Antibody Fv design against a TfoX N-terminal domain-containing protein

The target, a TfoX N-terminal domain-containing protein from the Terrabacteria group: MIGGPTEARFWSVAEPLLADAAVTRSTMMGLPCLRADGRFFASFDRRNTALLVKLPAARVDELVESGAAEPFAPSGRRFREWASIGSGRPDAWPALLREAFAFVAGQGSSGD

The starting Fv, with heavy (HC) and light (LC) chains each numbered sequentially: VH: EVQLVESGGGLVQPGGSLRLSCAASGFTDSRYFDVWVRQAPGKGLEWVAFIRYDGSNKYYADTMKGRFTISRDNSKNTLYLQMNSLRAEDTAVYYCTRIPFDGEILDVWGQGTLVTVSS VL: DIQMTQSPSSLSASVGDRVTITCSASSSVDFIYWYQQKPGKSPKPWIYRTSNLASGVPSRFSGSGSGTDFTLTISSLQPEDFATYYCQHNGDSSITFGQGTKVEIK

Modelled complex:
């Protein structure tokens, strides 16, 4: 299966993060996954051609309120810690990916 | 508090059909990848089918492909497995289980429902 | 698809023994997951991401490995550890279990 140009961009934007030993990529049942020590923090929504990122709920609310992201609610119920950023804003993807990585990596820290 | 409950198992003749249901309760707002796993008497765990949290993709183990259909009804919070053209080797306890959207492991399992395919 | 091969298929050991169960993947994987299943019961999550114990799992259990070779170790076998243990991997288009290892206490 070959991803579209927008999915290829997602992987290209993710490439610098993959240099970190904690970051892995995979595809789980057609869902592209970026994980930090196994913890899922970013994906690409093929149906809507959008970046998905895991962020604190308050941060997601800020992004949605400002119009920088859309809520992620694929079955009508919102995932409060996930934001969707359409392919019309690909320049926002690198910073949001880094922010999502930092959020999830911090959840795994036990007070380094 | 969280539960998955399978139903619809029973005795069926070879070539027959059966529909399994899995009712979910106590789950608050997470979305799940829903999974059917079976276990023949005295045997190991065998993955059967998988459906994505949004219903967009369905995957099947090769031996079930074309005979089994996974589906879900989000309004009833219910997972289904339609099994057609049943064979003796489909005799097993069928479990429903889930992976949270941002999770990693099949964390909640039902108690299983027994399907027996015999003359 | 990734194949997961467990060894041994069964073992008998005495209380207090050290027990090691292996799981080999047909190609390199990032992480595997382990489940414990007692007779007549549903499987329970046991070890996350190769080495992280699930809640309530006694510290005598440990997991290790990388690439294609993974282990579950019980440092001092207890009677309640009688069970079958399965390794598991989430693939691109499939979910794969090992064949299981039955641990009997004798």
């Amino acid at each position: 299966m070959i991803g579209g140009p927008t999915e290829a961009r997602f992987w290209s934007v993710a490439e610098p993060l993959l240099a970190d030993a904690a970051v892995t990529r995979s595809t789980m049942m057609g869902l592209p996954c970026l994980r930090a020590d196994g913890r899922f923090f970013a994906s690409f929504d093929r149906r809507n051609t959008a970046l998905l990122v895991k962020l604190p709920a308050a941060r997601v609310d800020e992004l949605v309120e400002s119009g920088a992201a859309e809520p992620f609610a694929p079955s009508g119920r919102r995932f409060r810690e996930w934001a969707s950023i359409g392919s019309g804003r690909p320049d926002a993807w690198p910073a949001l990916l880094r922010e999502a990585f930092a959020f999830v990596a911090g959840q795994g820290s036990s007070g380094d | 508090e969280v539960q998955l409950v399978e139903s619809g198992g029973g005795l069926v003749q070879p070539g027959g059909s059966l529909r399994l249901s899995c009712a979910a309760s106590g789950f608050t707002d997470s979305r799940y990848f829903d999974v059917w796993v079976r276990q023949a008497p005295g045997k190991g765990l065998e993955w059967v089918a998988f459906i994505r949290y949004d219903g967009s993709n369905k995957y099947y183990a090769d031996t079930m492909k074309g005979r089994f259909t996974i589906s879900r009804d989000n309004s009833k919070n219910t997972l289904y497995l339609q099994m057609n053209s049943l064979r003796a080797e489909d005799t097993a306890v069928y479990y429903c289980t889930r992976i949270p959207f941002d999770g990693e492991i099949l964390d909640v399992w039902g108690q299983g429902t027994l399907v027996t395919v015999s003359s | 698809d990734i194949q997961m091969t467990q060894s041994p298929s069964s073992l008998s050991a005495s209380v207090g023994d050290r027990v090691t169960i292996t799981c080999s993947a047909s190609s390199s994987v990032d992480f595997i997951y382990w489940y414990q299943q007692k007779p007549g019961k549903s499987p329970k999550p046991w070890i996350y991401r190769t080495s992280n114990l699930a809640s309530g799992v006694p510290s005598r259990f440990s997991g290790s490995g990388s690439g294609t070779d993974f282990t579950l170790t019980i440092s001092s076998l207890q009677p309640e550890d009688f069970a079958t243990y399965y390794c598991q991997h989430n693939g691109d288009s499939s979910i794969t279990f090992g064949q299981g290892t039955k641990v009997e206490i004798k």

Every structure and every gain, loss or tie described here is computed, not measured.

1. Alanine goes in place of HC Tyr53, glutamine in place of HC Glu104 and tyrosine in place of LC Ile95. The originals respectively rest against target Phe72 and Pro74, graze Arg35 and touch Met29. With these substitutions, the predicted complex is far weaker than the starting one. No reliable pose emerges, so the cause is unresolved.

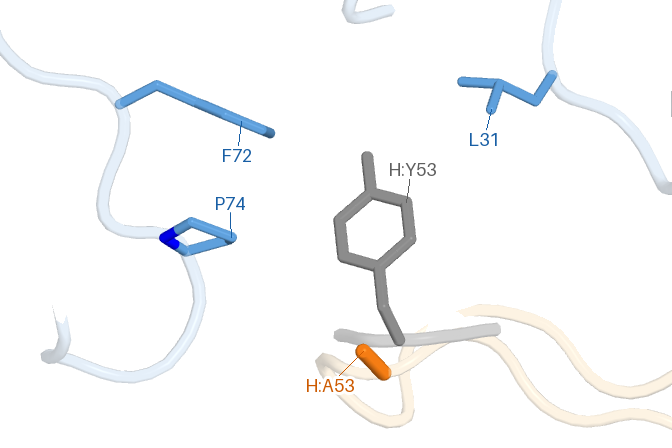
Alanine in place of HC Tyr53, overlaid on the earlier pose near target Leu31, Phe72 and Pro74 (old side chain gray, new orange, target blue). Throughout, dashed lines are the polar contacts of just the one model drawn; some don't hold up in repeat predictions, and the text doesn't count them.

2. This mutant has isoleucine in place of HC Phe50, threonine in place of HC Tyr59 and tryptophan in place of LC Ser94. Both aromatics contact target Met29, the tyrosine also hydrogen-bonding its backbone, while the serine only brushes it. The predicted effect is strongly unfavorable. No dependable pose forms, possibly because the packing around that methionine is disrupted.

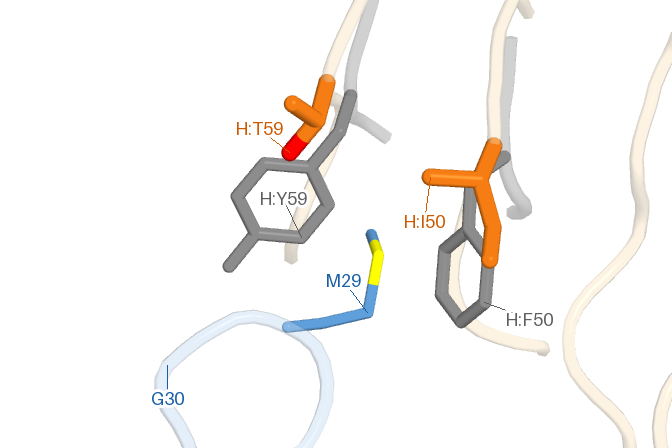
Isoleucine and threonine in place of HC Phe50 and Tyr59, beside target Met29 and Gly30.

3. Phenylalanine goes in place of HC Thr28, lysine in place of HC Tyr59 and serine in place of HC Glu104. The tyrosine holds target Met29; the others skim target Arg77 and Arg35. In short, expect much worse binding. The pose is uncertain, though losing the tyrosine again is suggestive.

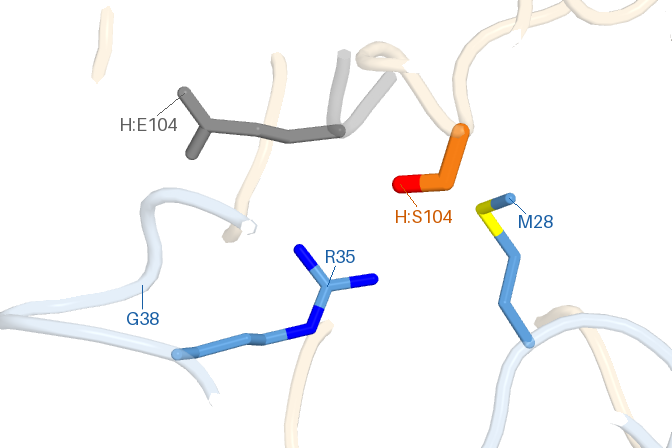
Serine in place of HC Glu104, near target Met28, Arg35 and Gly38.

4. Tyrosine goes in place of HC Phe101, alanine in place of HC Gly103 and proline in place of LC Asp30. The phenylalanine sits among target Phe40, Phe72, Phe79 and Trp82; the others hardly reach the target. As modelled, this mutant seems a far weaker binder and lacks a trustworthy pose. A hydroxyl may suit that nonpolar patch poorly, but alanine and proline could also distort their loops.

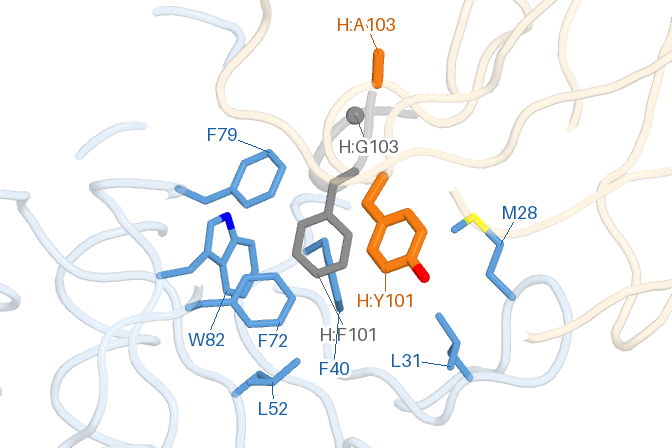
Tyrosine and alanine in place of HC Phe101 and Gly103, near target Phe40, Phe72, Phe79 and Trp82.

5. Tyrosine goes in place of HC Phe33, leucine in place of HC Phe101 and valine in place of LC Phe31. These rings respectively meet target Met28, the aromatic patch and Gly38. When they are replaced, the computed complex is much weaker. Without a credible pose, lost aromatic packing is only a guess.

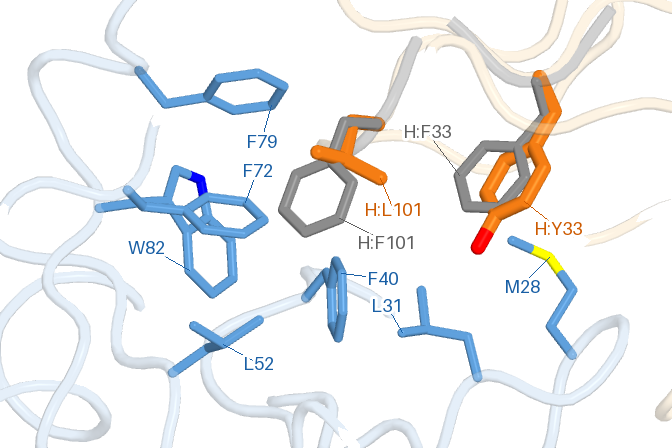
Leucine and tyrosine in place of HC Phe101 and Phe33, overlaid on the earlier pose near target Met28, Phe40 and Trp82.

6. Valine goes in place of HC Phe33, serine in place of LC Asp92 and histidine in place of LC Ser93. The originals respectively touch target Met28, Thr27 and, faintly, Met29. The predicted effect is about neutral, and the starting design stays. The valine makes no steady contact and the histidine remains marginal. LC Ser92 keeps the aspartate's backbone hydrogen bonds to target Met29 and Gly30, which may explain the tolerance.

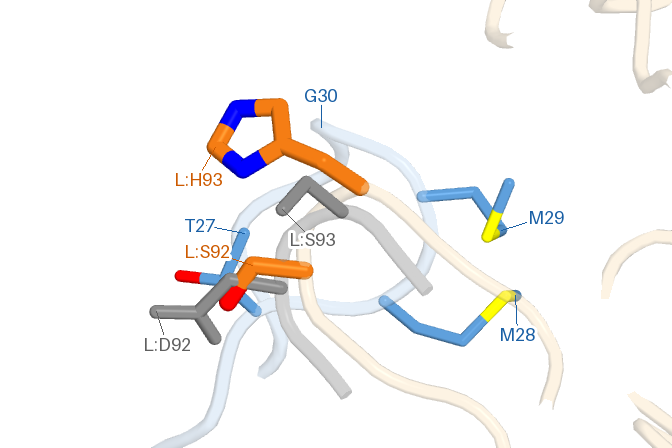
Serine and histidine in place of LC Asp92 and Ser93, along target Thr27 to Gly30.

7. Arginines go in place of HC Glu104 and LC Asp30, both peripheral, and histidine in place of LC Gly91, whose backbone pairs with that of target Met29. The forecast, briefly: far worse binding. No clear pose results. Crowding at the glycine site and repulsion from target Arg25 and Arg35 are both plausible.

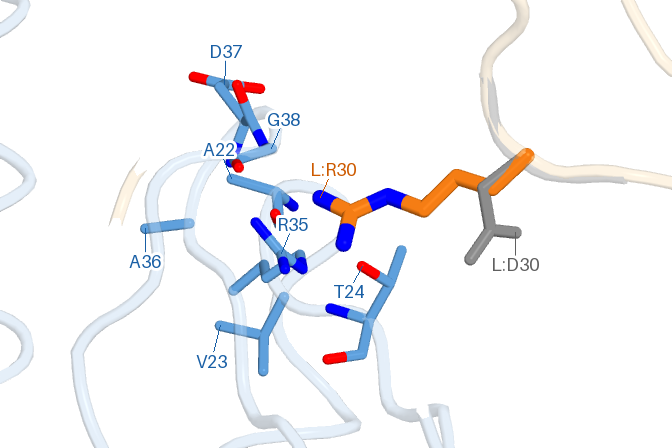
Arginine in place of LC Asp30, overlaid on the earlier pose near target Thr24, Arg35 and Asp37.

8. The sole substitution is leucine in place of LC Asp92, which lies against target Thr27 and pairs with the adjoining backbone. The modelled mutant appears a much weaker binder, with no reliable pose. Since serine is tolerated in mutant 6, this position probably needs a small polar residue more than a charge.

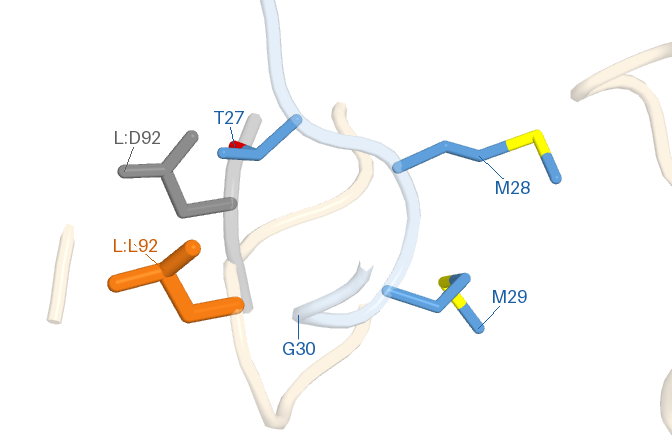
Leucine in place of LC Asp92, along target Thr27 to Gly30.

9. Isoleucine goes in place of HC Arg31, which hydrogen-bonds target Ser75 and lies against Phe79 and the like-charged Arg77. With isoleucine, the predicted complex is tighter, making this the best design so far. The new side chain meets target Phe72 and Pro74, and HC Asp102 gains contact with target Phe79. Relieved repulsion and nonpolar packing probably outweigh the lost hydrogen bond.

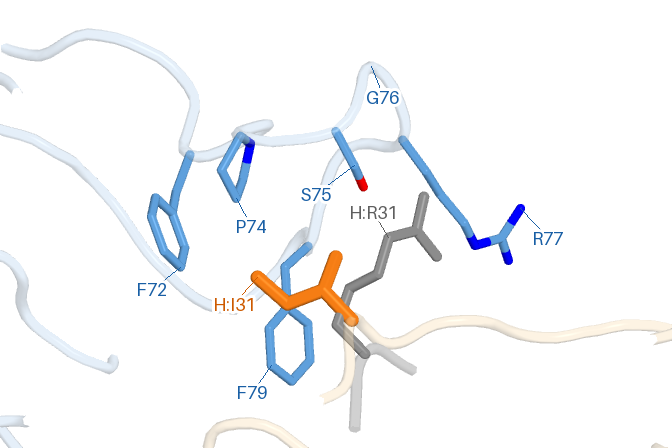
Isoleucine in place of HC Arg31, near target Phe72, Pro74, Ser75 and Arg77.

10. Serine goes in place of HC Asp29, which only grazes target Arg77 and Phe79. The computed effect is unfavorable relative to mutant 9. The pose shifts and the serine meets target Glu81. Despite some new contacts, HC Ile31 leaves target Pro74 and HC Phe101 leaves target Phe72, suggesting that the aspartate helps position its loop.

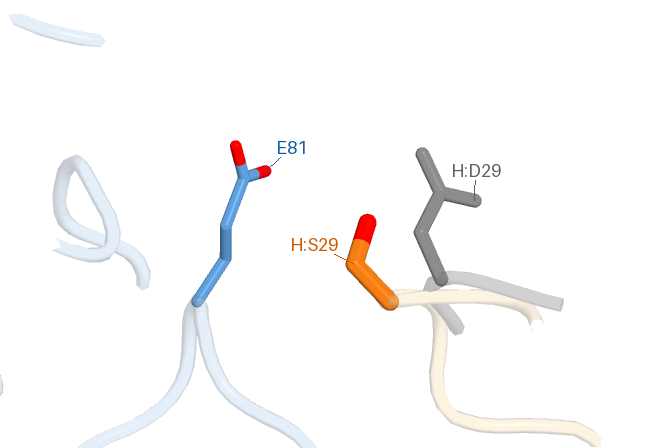
Serine in place of HC Asp29 near target Glu81, with the old binder overlaid on the new pose.

11. Methionine goes in place of HC Phe50, which presses against target Met29. In short, worse binding is expected. That contact survives and HC Tyr32 gains hydrogen bonds to the target backbone, but HC Ile31 loses target Phe72 and Pro74. A rigid ring may support the neighboring loops better than a flexible chain.

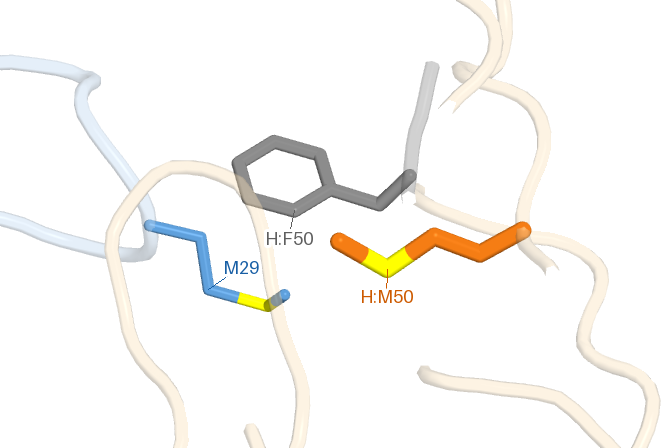
Methionine in place of HC Phe50, beside target Met29.

12. Serine goes in place of HC Asp54, whose backbone hydrogen-bonds target Arg47. In the model, this mutant looks a far weaker binder and finds no convincing pose. Serine could make the same backbone bond, so the aspartate's charge or its influence on loop shape probably matters.

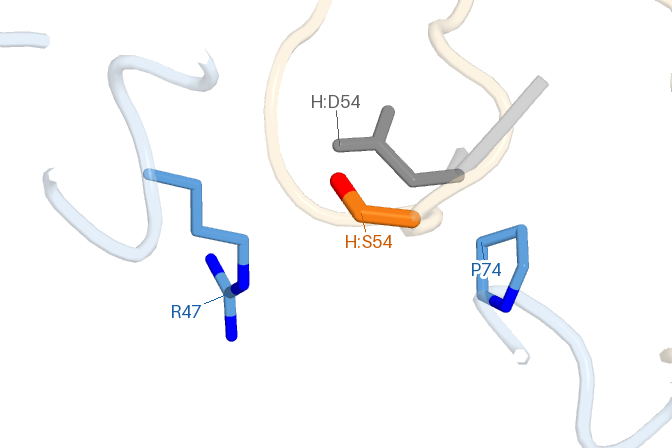
Serine in place of HC Asp54, near target Arg47 and Pro74.

13. Glutamate goes in place of the peripheral HC Asp29, histidine in place of LC Arg49 and threonine in place of LC Asn90. The arginine touches target Gly38, sits near Arg39 and forms a salt bridge with Asp112; the asparagine contacts target Met28 and Met29. With these substitutions, the predicted complex is far weaker. The salt bridge disappears, threonine retains only target Met29, and packing on target Phe72 and Pro74 thins. No single substitution can be blamed.

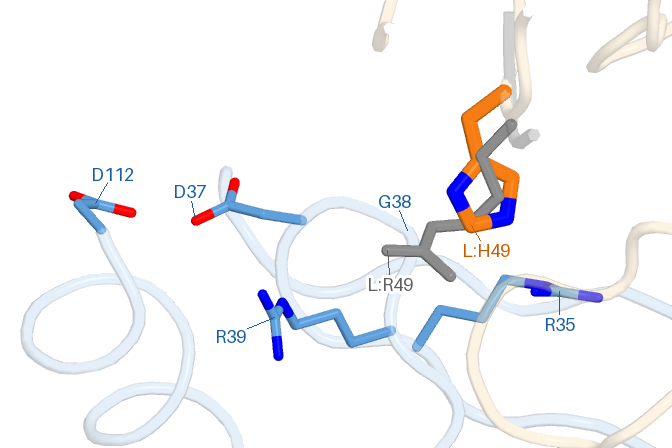
Histidine in place of LC Arg49, near target Gly38, Arg39 and Asp112.

14. Tyrosine goes in place of HC Arg52, valine in place of HC Tyr53 and methionine in place of HC Phe101. The arginine hydrogen-bonds the backbone of target Gly30, while the rings cover target Leu31, Pro74 and the aromatic patch. The predicted effect is strongly favorable, and this becomes the best design so far. In a shifted pose, HC Tyr52 meets target Leu31, and HC Val53 meets target Pro74 and Phe79. HC Met101 lies against target Met28, Leu31 and Phe40, its backbone hydrogen-bonding Arg35. HC Phe27 gains target Arg77 and Arg78, and HC Ile31 gains target Phe40. The nonpolar surfaces seem to fit better, though credit belongs to the substitutions as a set.

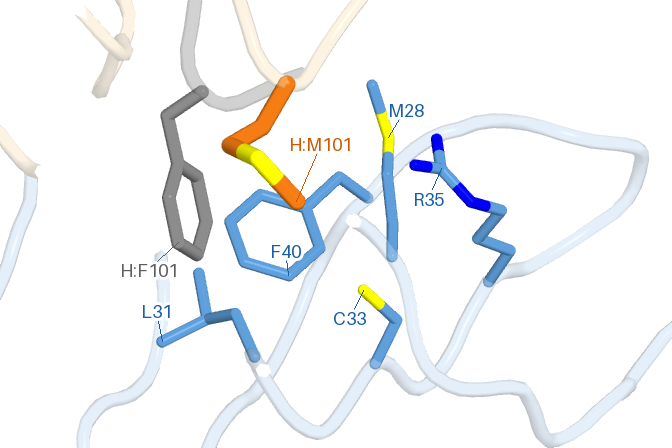
Methionine in place of HC Phe101 near target Met28, Leu31, Arg35 and Phe40, with the old binder overlaid on the new pose.

15. Leucine goes in place of LC Ile95, which touches target Met29. The forecast, briefly: little change from mutant 14, which is retained. Leucine keeps the contact, although LC Asn90 loses its own to that methionine. Either aliphatic shape apparently serves.

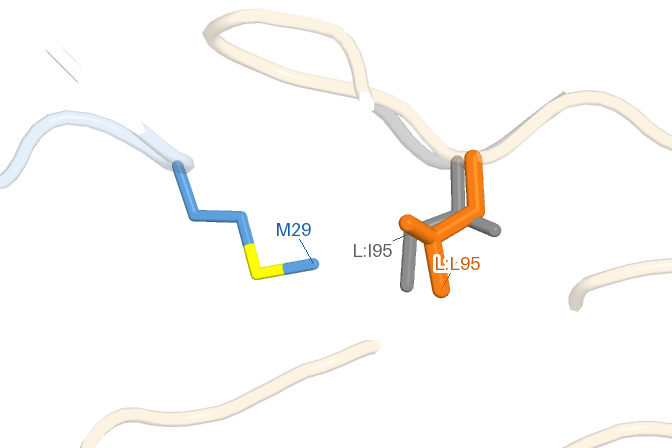
Leucine in place of LC Ile95, beside target Met29.

16. Asparagine goes in place of HC Phe27, valine in place of HC Asn57 and serine in place of HC Met101. The originals respectively cover target Arg77 to Phe79, hydrogen-bond the backbone of Met29 and Gly30, and contact Met28, Leu31 and Phe40. The modelled mutant seems a much weaker binder. Asparagine makes no lasting contact, valine loses the hydrogen bonds and serine touches only target Phe79. Each loss may contribute.

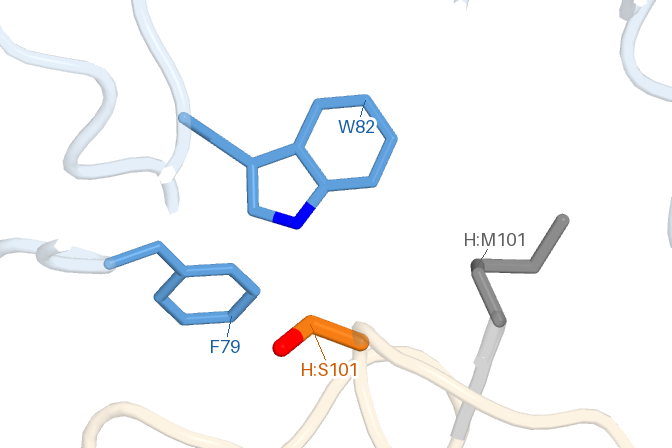
Serine in place of HC Met101 near target Phe79 and Trp82, with the old binder overlaid on the new pose.

17. Leucine goes in place of HC Tyr32, and tyrosines in place of HC Phe33 and LC Gly91. The old tyrosine touches target Phe79, the phenylalanine Met29 and Leu31, and the glycine the Met29 backbone. When these are exchanged, the computed complex is weaker. The pose shifts: leucine adds target Phe72 and the backbone of LC Tyr91 bonds target Thr27 and Gly30, but HC Tyr33 lacks target Leu31 and HC Ile31 loses target Phe40 and Phe72. The gains apparently fail to compensate.

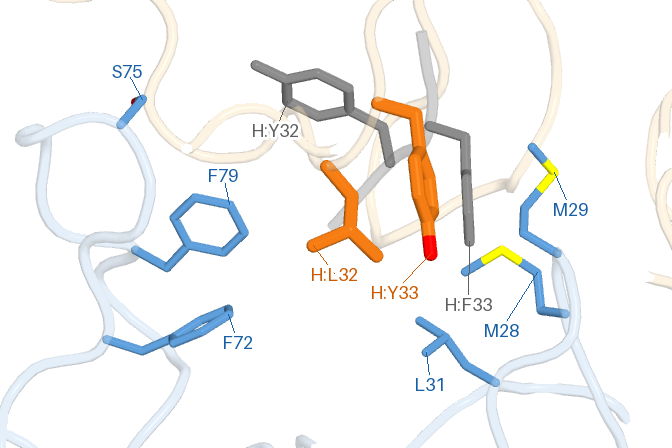
Leucine and tyrosine in place of HC Tyr32 and Phe33, near target Met29, Leu31, Phe72 and Phe79.

18. Tyrosine goes in place of HC Asp102, which forms a salt bridge with target Lys54 and hydrogen-bonds the backbone of Phe40. The predicted effect is strongly unfavorable. Tyrosine hydrogen-bonds target Arg39 and Gln107 and touches Lys54 and Val104, but a neutral ring probably cannot replace the charge pairing.

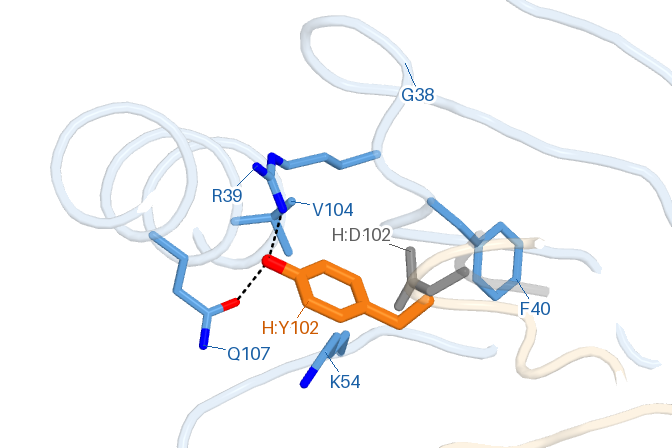
Tyrosine in place of HC Asp102, near target Arg39, Phe40, Lys54 and Gln107.

The best design overall is mutant 14, which carries HC Ile31, Tyr52, Val53 and Met101 and is predicted to bind far better than the start: VH: EVQLVESGGGLVQPGGSLRLSCAASGFTDSIYFDVWVRQAPGKGLEWVAFIYVDGSNKYYADTMKGRFTISRDNSKNTLYLQMNSLRAEDTAVYYCTRIPMDGEILDVWGQGTLVTVSS VL: DIQMTQSPSSLSASVGDRVTITCSASSSVDFIYWYQQKPGKSPKPWIYRTSNLASGVPSRFSGSGSGTDFTLTISSLQPEDFATYYCQHNGDSSITFGQGTKVEIK

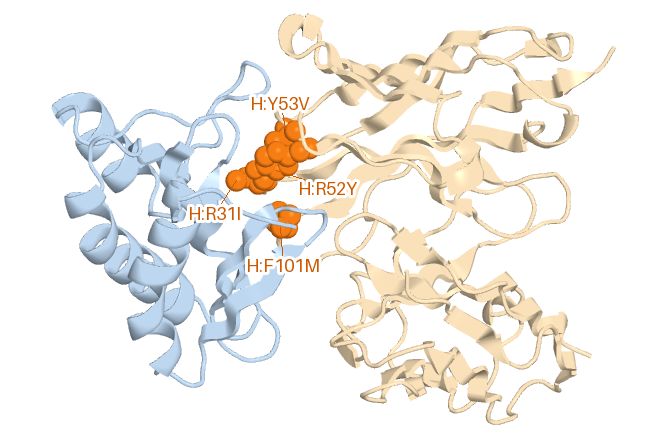
The final complex, with the target pale blue, the binder pale orange and side chains that differ from the start as orange spheres.

The predictions favor nonpolar coverage of two target surfaces. Target Met28, Met29 and Leu31 take aromatics at HC 33, 50 and 52, methionine at HC 101 and an aliphatic residue at LC 95. Target Phe40, Phe72, Pro74, Phe79 and Trp82 take branched nonpolar residues at HC 31 and 53, flanked by HC Phe27.

Around these surfaces, the models favor HC Asp102 facing target Lys54, HC Asp54 facing target Arg47, and hydrogen bonds from HC Asn57, LC Gly91 and a small polar residue at LC 92 to the backbone of target Met29 and Gly30. They argue against arginine at HC 31, serine at HC 29 or 54, methionine at HC 50, tyrosine at HC 102 and leucine at LC 92. Bulk at LC 91 is also suspect, though it appears only alongside other substitutions.